Designing a minibinder against UPF0260 protein R01011

The target is UPF0260 protein R01011, with the sequence: MGETPFWKTKGLEEMTGAEWESLCDGCGLCCLNKLEDWDSSEIAWTSIRCTLLDGESCRCKDYDNRQATVPDCIQLTPKAVREISWLPPTCGYRLVAEGRDLYWWHPLVSGDPETVHAAGISVRGRTVAEDGIDIEDYEDYLVTWPLEVGREPAD

The starting binder is: SRYRLPFQHDHLFLAIVRYVRENGADPAEVARAFVAEFARENGVLPEGEAKYRARMLKMVEKELAR

Backbone model:
């Protein structure tokens, strides 16, 4: 092919809406509930998935209208991508903002939406539904594996 | 608990905490009123409103107890 992929040639603000949305690898990591350390303000991850996240497909059940159900759901703009320090290390938005290439398992590279799951990146099969879990109990669901995605096993 | 929901940058959370501190108001009543107005203005459905209100109130109460 004679054309370079759009994510290597366009600035974040130059992408079409469809191009922008396609950077999402479908990993589901950003749809996990997060806690903030009271003293350090560091983000700690839980295995508790958002009520709108389908735990098998790792897709939002109502993406276009998600804020009607989850009013505090993050909206990733180019500015937000540059400012948020906790985006997963494998996140397509973070990688492109940092001038890095997408991984082999990213659907834009592989052509297959299932490769993110097969590569062990996604939250599939690793989450619990948030419905019925008291906020006071969220810290019982803290996990470290979201920080470890895409790292070499010996790390 | 050393943990909280990451509401430190939520504008409605900050507004509710400020209002309660400044007026000595009941946090539950303020959260209910502020979240209801937010939901009306932003098209938040009743289920989303109720869930957001419950989370908001718990975080407001934790912040006020510091």
């Amino acid at each position: 092919m004679g054309e370079t992929p759009f994510w290597k040639t366009k600035g974040l603000e130059e992408m079409t809406g469809a191009e922008w949305e396609s950077l999402c690898d479908g990993c589901g990591l950003c749809c996990l509930n997060k806690l903030e350390d009271w003293d350090s303000s560091e983000i700690a991850w839980t295995s508790i998935r958002c009520t709108l996240l389908d735990g098998e497909s790792c897709r939002c059940k109502d993406y276009d209208n998600r804020q009607a159900t989850v009013p505090d759901c993050i909206q990733l703009t180019p500015k937000a991508v540059r400012e948020i320090s906790w985006l997963p290390p494998t996140c397509g938005y973070r990688l492109v903002a940092e001038g890095r290439d997408l991984y082999w398992w990213h659907p834009l590279v592989s052509g297959d939406p299932e490769t993110v799951h097969a590569a062990g990146i996604s939250v599939r099969g690793r989450t619990v539904a948030e419905d019925g879990i008291d906020i006071e109990d969220y810290e019982d669901y803290l996990v470290t594996w979201p920080l470890e995605v895409g790292r070499e096993p010996a790390d | 608990s050393r943990y909280r929901l990451p509401f430190q940058h939520d504008h409605l959370f900050l507004a509710i905490v400020r209002y309660v501190r400044e007026n000595g108001a009941d946090p539950a009543e303020v959260a209910r009123a502020f979240v209801a107005e937010f939901a009306r203005e932003n098209g938040v459905l009743p289920e989303g409103e109720a869930k957001y209100r419950a989370r908001m109130l718990k975080m407001v109460e934790k912040e006020l107890a510091r």

Every structure and outcome here is a computed prediction, and none is a laboratory measurement.

Judged against the starting binder, R55→W greatly diminishes predicted binding. The arginine, on the binder's third helix, hydrogen bonds to target N33 and Y138 and rests against I135. With tryptophan, the binder cannot be placed reliably, probably because a rigid indole cannot reproduce those polar links. The start remains the current lead.

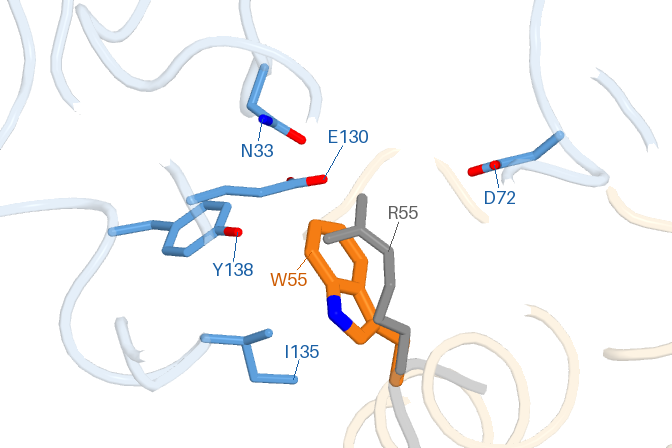
R55→W near target N33, I135 and Y138, with the old side chain gray, the new one orange and target residues blue. The close-ups each come from a single predicted structure, whose polar contacts are dashed; the description keeps to bonds found in a majority of the models.

With G48→H in place, the binder is predicted to fall far short of the current lead. This third-helix glycine just grazes target A68, T69 and P71. Histidine leaves no dependable binding mode, which suggests there is too little room for a ring.

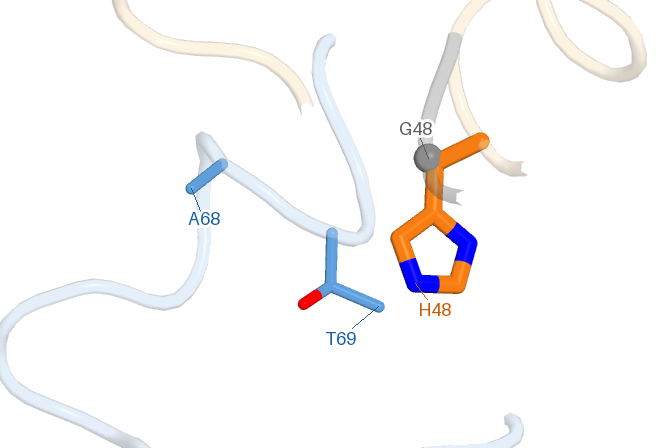
G48→H beside target A68 and T69.

G48→L leaves the predicted hold on the target much looser. Again the complex is poorly defined. Since a hydrophobic side chain fares as badly as a polar one, size is the likelier problem.

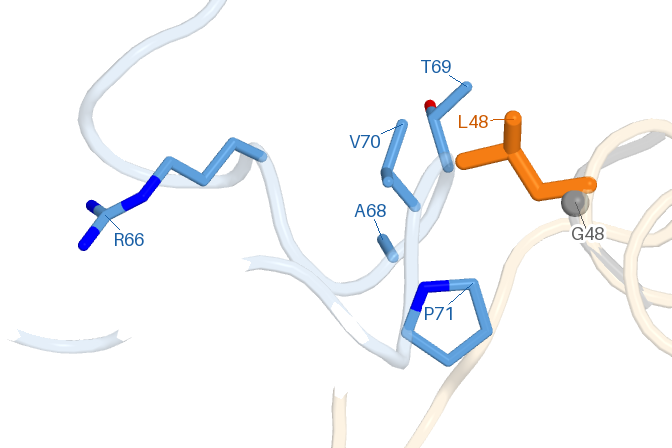
G48→L laid onto the earlier design's pose, near target A68, T69 and P71.

Predicted affinity with L45→D is severely compromised. The leucine, in the loop before the third helix, lies against target A68, and their backbones share a hydrogen bond. Aspartate gives no trustworthy placement, perhaps because it brings a charge to a nonpolar contact.

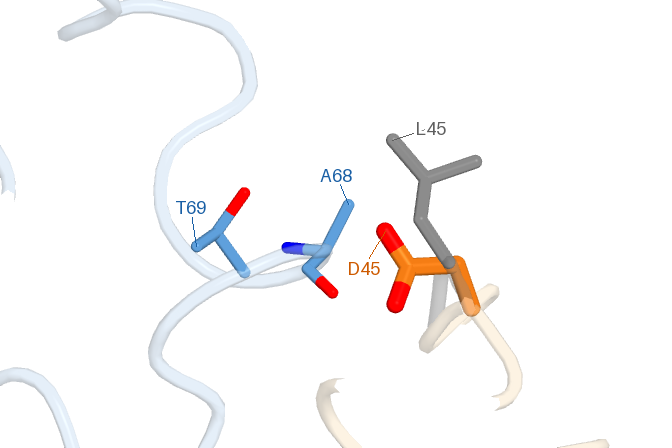
L45→D beside target A68 and T69.

The K62→L substitution helps predicted binding greatly. Late in the third helix, the lysine leans on target W38 and forms a salt bridge with E136, whereas leucine only brushes W38. Elsewhere, binder S1 and Y3 gain backbone hydrogen bonds to target W38 and binder P6 meets target L35, while binder R4 loses its salt bridge to target E36. The benefit may therefore come from a better seated N-terminal loop. This design becomes the current lead.

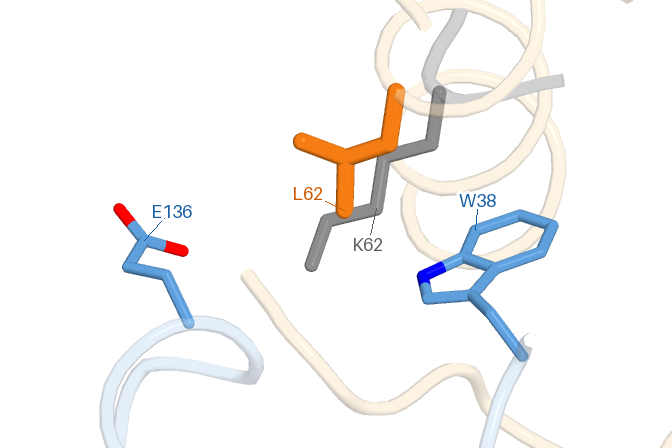
K62→L with target W38 and E136.

Following F38→D, predicted binding is sharply reduced. The phenylalanine, on the second helix, only skims target P71, and aspartate makes no lasting contact. Binder R4 regains its salt bridge, but binder P6, H9 and F13 lose contacts with target I43, P71 and W38, respectively. The ring may matter mainly in supporting the binder's own fold.

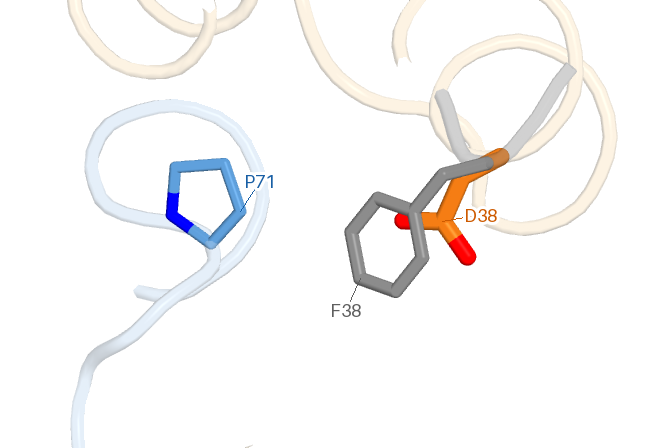
F38→D near target P71.

Against the current lead, E47→A together with E63→K improves predicted binding. Both sit on the third helix. Position 47 has no stable target contact before or after, and position 63 lies against target W38 either way, so the contacts do not explain the gain. Shedding negative charge may suit this acidic site, but neither substitution can be credited alone. Both join L62 in the current lead.

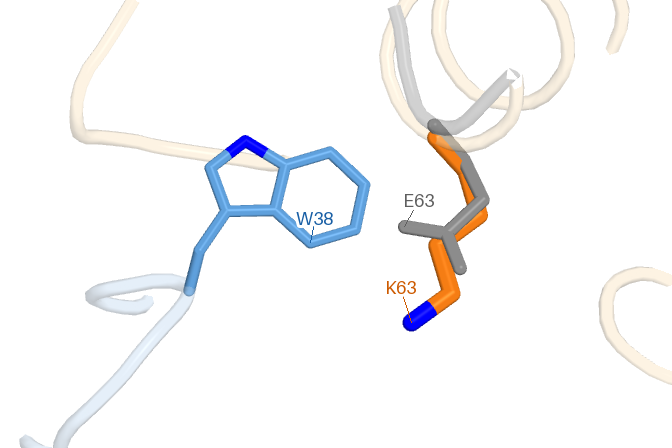
E63→K beside target W38.

With Q8→I and K63→L, the binder roughly matches the current lead in predicted binding. In the N-terminal loop, I8 keeps the glutamine's backbone hydrogen bond to target D72 and its contacts with D72 and I74. Binder L63 still meets target W38. These contacts seem not to need a polar side chain. Neither substitution is kept.

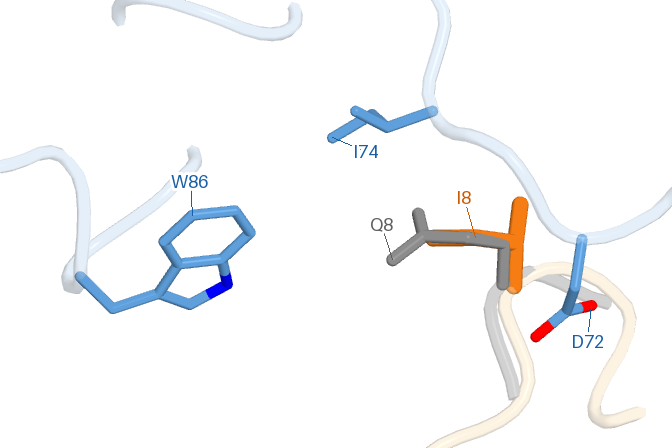
Q8→I with target D72, I74 and W86.

F13→L loosens the modelled grip considerably. From the first helix, the phenylalanine reaches target W38, while leucine finds no steady partner. Binder Q8 and H9 also rearrange their hydrogen bonds around target D72, and Q8 leaves target I74. The reach of the aromatic ring appears to matter more than hydrophobicity alone.

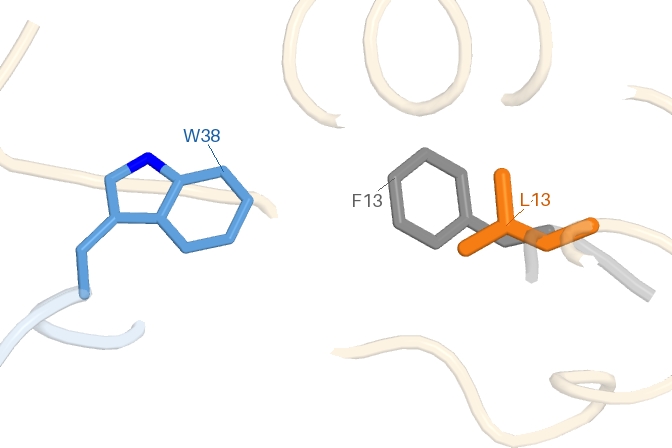
F13→L near target W38.

Expected affinity for F38→Y combined with K58→I is much lower. Tyrosine skims target P71 as phenylalanine does. On the third helix, I58 settles against target I135, where lysine only grazes I135 and E136. However, binder H9 loses its hydrogen bond to the target P71 backbone, F13 leaves target W38, and K51 loses its salt bridge to target D131. Either substitution could be responsible.

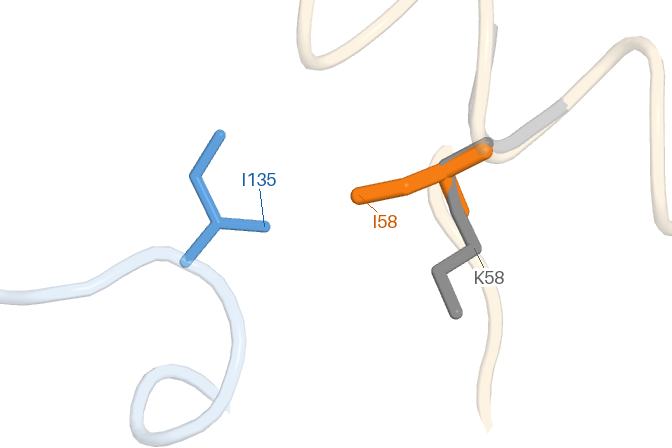
K58→I beside target I135, with the old binder laid onto the new pose.

Pairing Y3→M with K58→R hurts predicted binding badly. In the N-terminal loop, Y3 nestles among target L35, D37, E139 and L142 and makes a backbone hydrogen bond to W38. Methionine picks up target E36 but gives up L142 and that bond. Binder R58 presses closer to target I135 and E136, and binder Q8 leaves target I74. Loss of the tyrosine is a plausible cause, though this design does not isolate it.

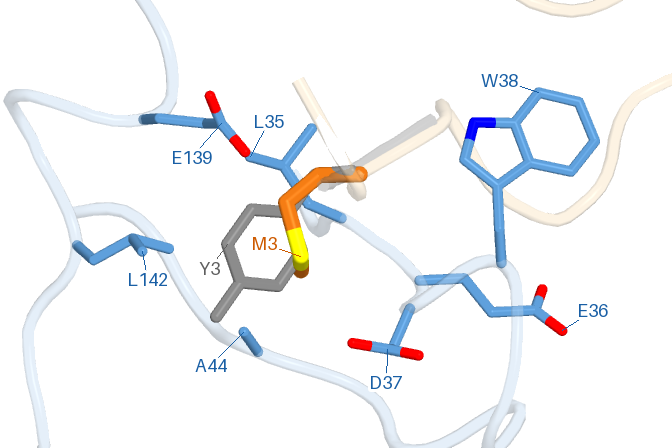
Y3→M among target L35, D37, W38, E139 and L142.

Compared with the current lead, G48→A gives much weaker predicted binding. The added methyl meets target T69. Binder P6 loses target E36 and I43, and binder Q8 trades its backbone bond to target D72 for contact with E36, which also regains its salt bridge to binder R4. Taken with histidine and leucine, this suggests that only glycine lets the helix approach closely enough.

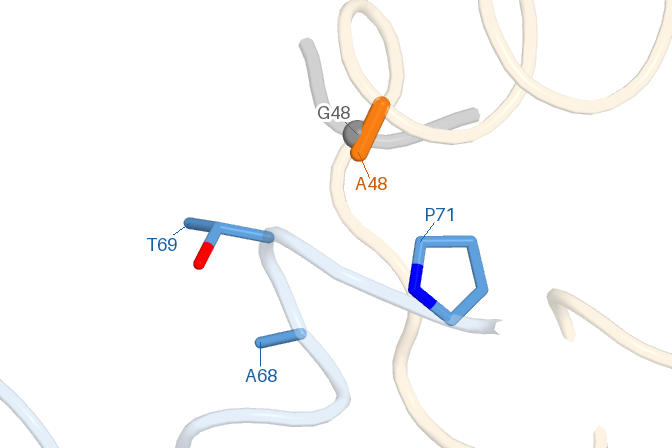
G48→A with target A68, T69 and P71.

With L45→K in place, the binder is predicted to underperform the current lead by a wide margin. Lysine preserves both the contact and the backbone bond with target A68, so the local contacts offer no explanation. Farther away, binder P6, Q8 and H9 lose interactions with target I43, I74 and D72, respectively. As charges of both signs fare poorly, this loop probably needs a nonpolar residue.

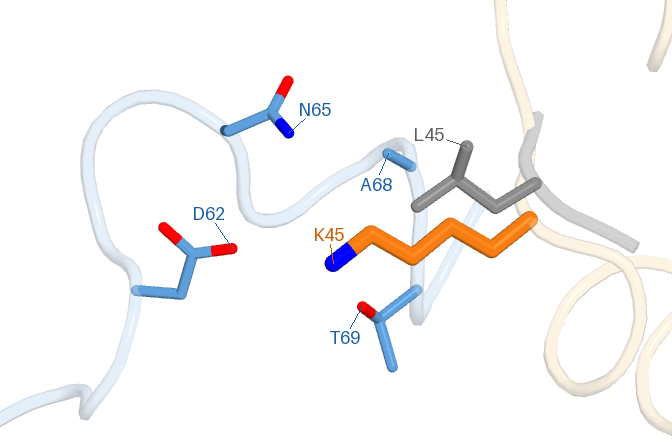
L45→K near target D62, N65, A68 and T69.

P6→F leaves the predicted hold about as it is. The loop proline lies across target K34, L35, E36 and I43. Phenylalanine exchanges E36 for target W86 and, having the amide hydrogen that proline lacks, can bond to the backbone of K34. Binder R4, H9 and M59 also gain contacts. These additions bring no clear benefit, perhaps because proline's rigidity is lost, and P6 stays.

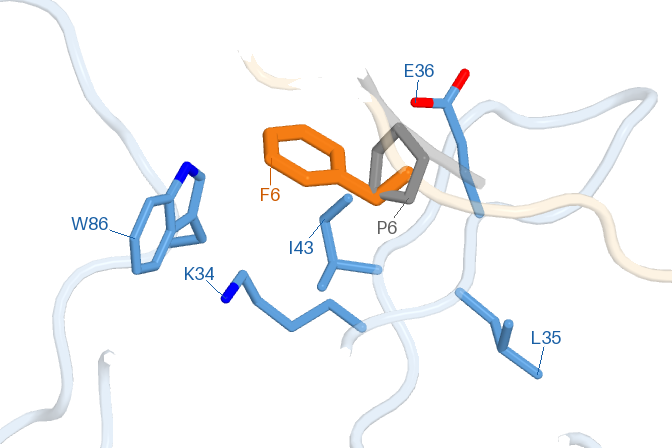
P6→F with target K34, L35, E36, I43 and W86.

Computed affinity for Y3→N is heavily compromised. The binder shifts, and the asparagine lands by target C30, I74 and W86, away from the tyrosine's site. Binder S1 and R2 find new partners but lose their links to target E139, D37 and W38. This single substitution suggests that the large ring anchors the N-terminal loop, consistent with the methionine design.

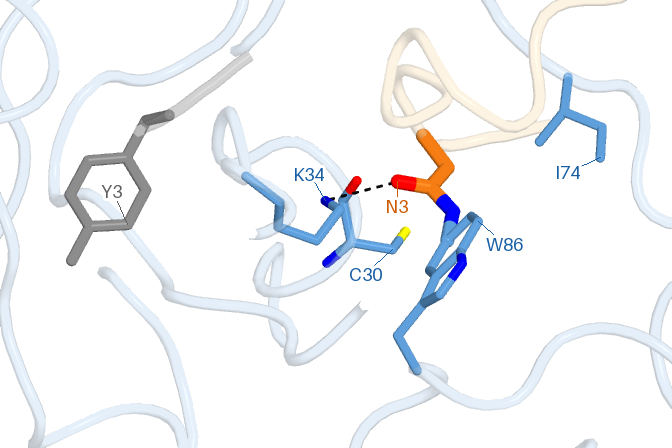
Y3→N near target C30, I74 and W86, with the old binder laid onto the new pose.

The K51→Y substitution does major harm to predicted binding. The third-helix lysine forms salt bridges with target E130 and D131. Tyrosine touches target V70 and hydrogen bonds to E130, but offers no countercharge. Although binder R55 now pairs with E130, binder P6 loses target K34 and L35, and Q8 its backbone bond to target D72. This acidic patch seems to prefer a cation at position 51.

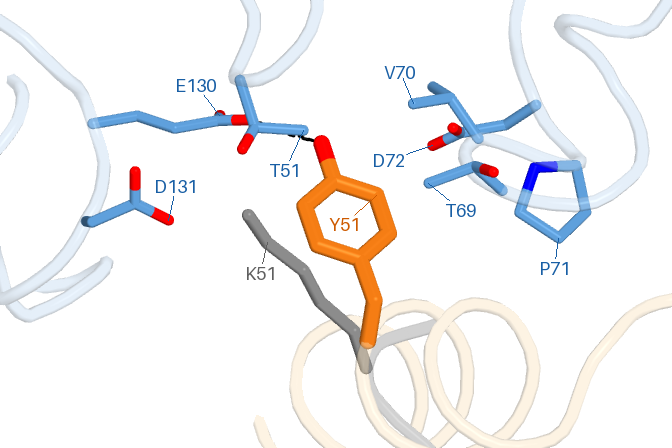
K51→Y with target V70, E130 and D131.

Following G43→V and Y52→I, predicted binding drops steeply, and no convincing complex emerges. The loop glycine sits at the edge of target A68, while the third-helix tyrosine covers target P71 and D72 and hydrogen bonds to D72. Valine might strain the loop, and isoleucine lacks both ring and hydroxyl, but their effects cannot be separated.

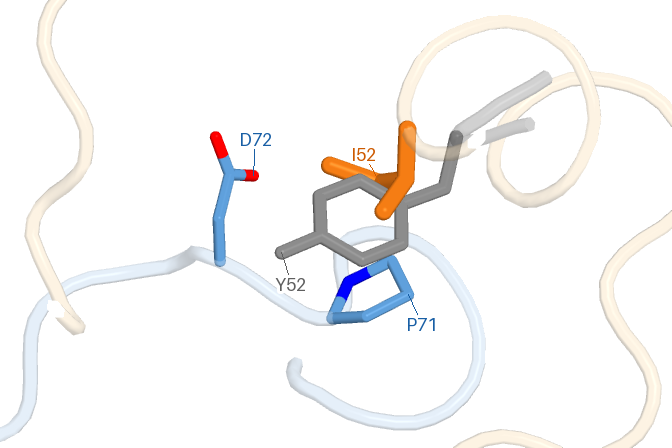
Y52→I beside target P71 and D72.

Judged against the current lead, R4→W strongly diminishes predicted binding. The arginine lies along target E36 and W38, its backbone bonded to that of E36. Tryptophan goes instead to target N33, I135 and Y138, and binder S1, R2 and Y3 lose contacts with target E139, W38 and L35, respectively. The ring appears to pull the loop out of register.

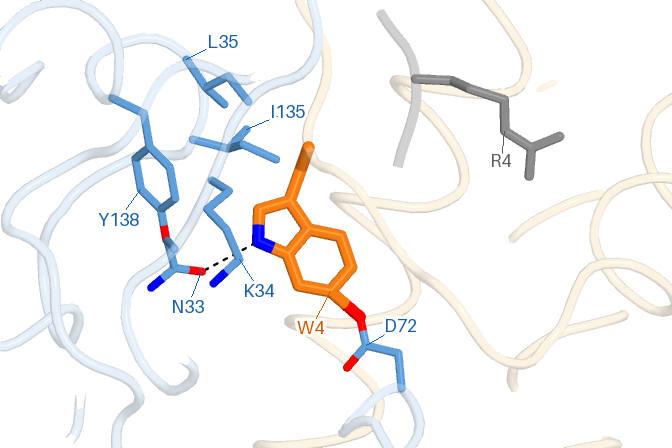
R4→W near target N33, I135 and Y138, with the old binder laid onto the new pose.

With R2→Q in place, predicted binding about matches the current lead. This loop residue swaps a salt bridge with target D37 for hydrogen bonds to D37 and D39, and keeps its backbone pairing with W38. A neutral hydrogen bond donor seems sufficient here, but the substitution is not carried forward.

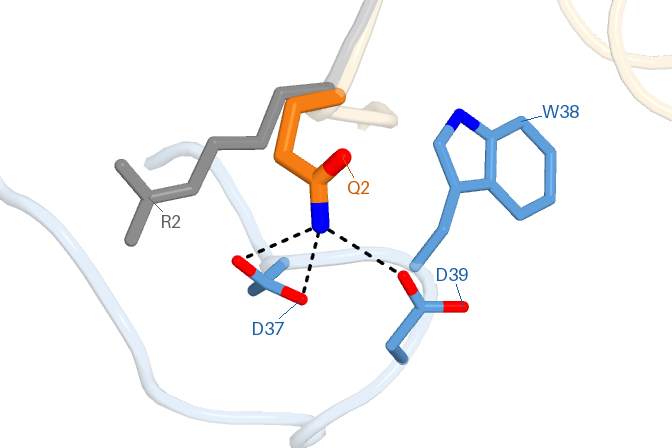
R2→Q with target D37, W38 and D39.

The best design carries E47→A, K62→L and E63→K, and is predicted to bind far better than the start, with a confidently modelled interface. Its sequence is: SRYRLPFQHDHLFLAIVRYVRENGADPAEVARAFVAEFARENGVLPAGEAKYRARMLKMVELKLAR

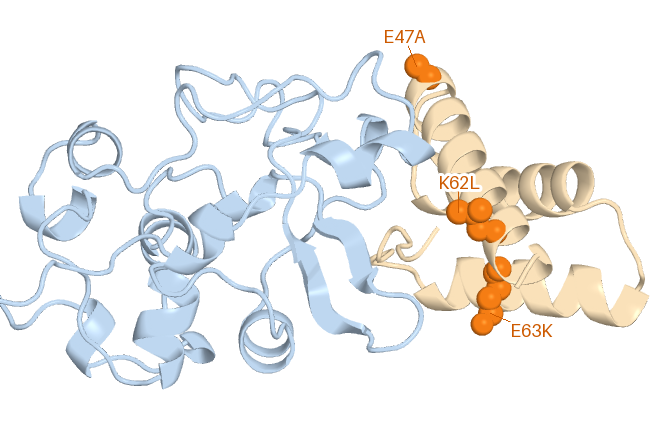
The final complex, with the target pale blue, the binder pale orange and side chains that differ from the start as orange spheres.

The predictions favor a binder whose N-terminal loop runs along target K34 to W38, held by backbone hydrogen bonds, with tyrosine at binder position 3 and arginine at 4. Binder Q8 and H9 extend the interface to target P71, D72 and I74, and an aromatic residue at binder position 13 reaches target W38. There is some freedom at binder positions 2, 6, 8 and 63, which accept glutamine, phenylalanine, isoleucine and leucine, respectively, the last two tested together.

Around the third helix, the predictions favor nonpolar leucine at 45, glycine at 48, lysine at 51 facing target E130 and D131, and arginine at 55 bonding to target N33 and Y138. They prefer leucine to lysine at 62, and the pairing of A47 and K63 to the original glutamates. Binder F38 and Y52 look worth keeping, although Y52 is only tested alongside another substitution. The things to avoid are any side chain at 48, a charge at 45, aspartate at 38, smaller nonaromatic residues at 3 or 13, and bulky aromatics in place of the basic residues at 4, 51 and 55.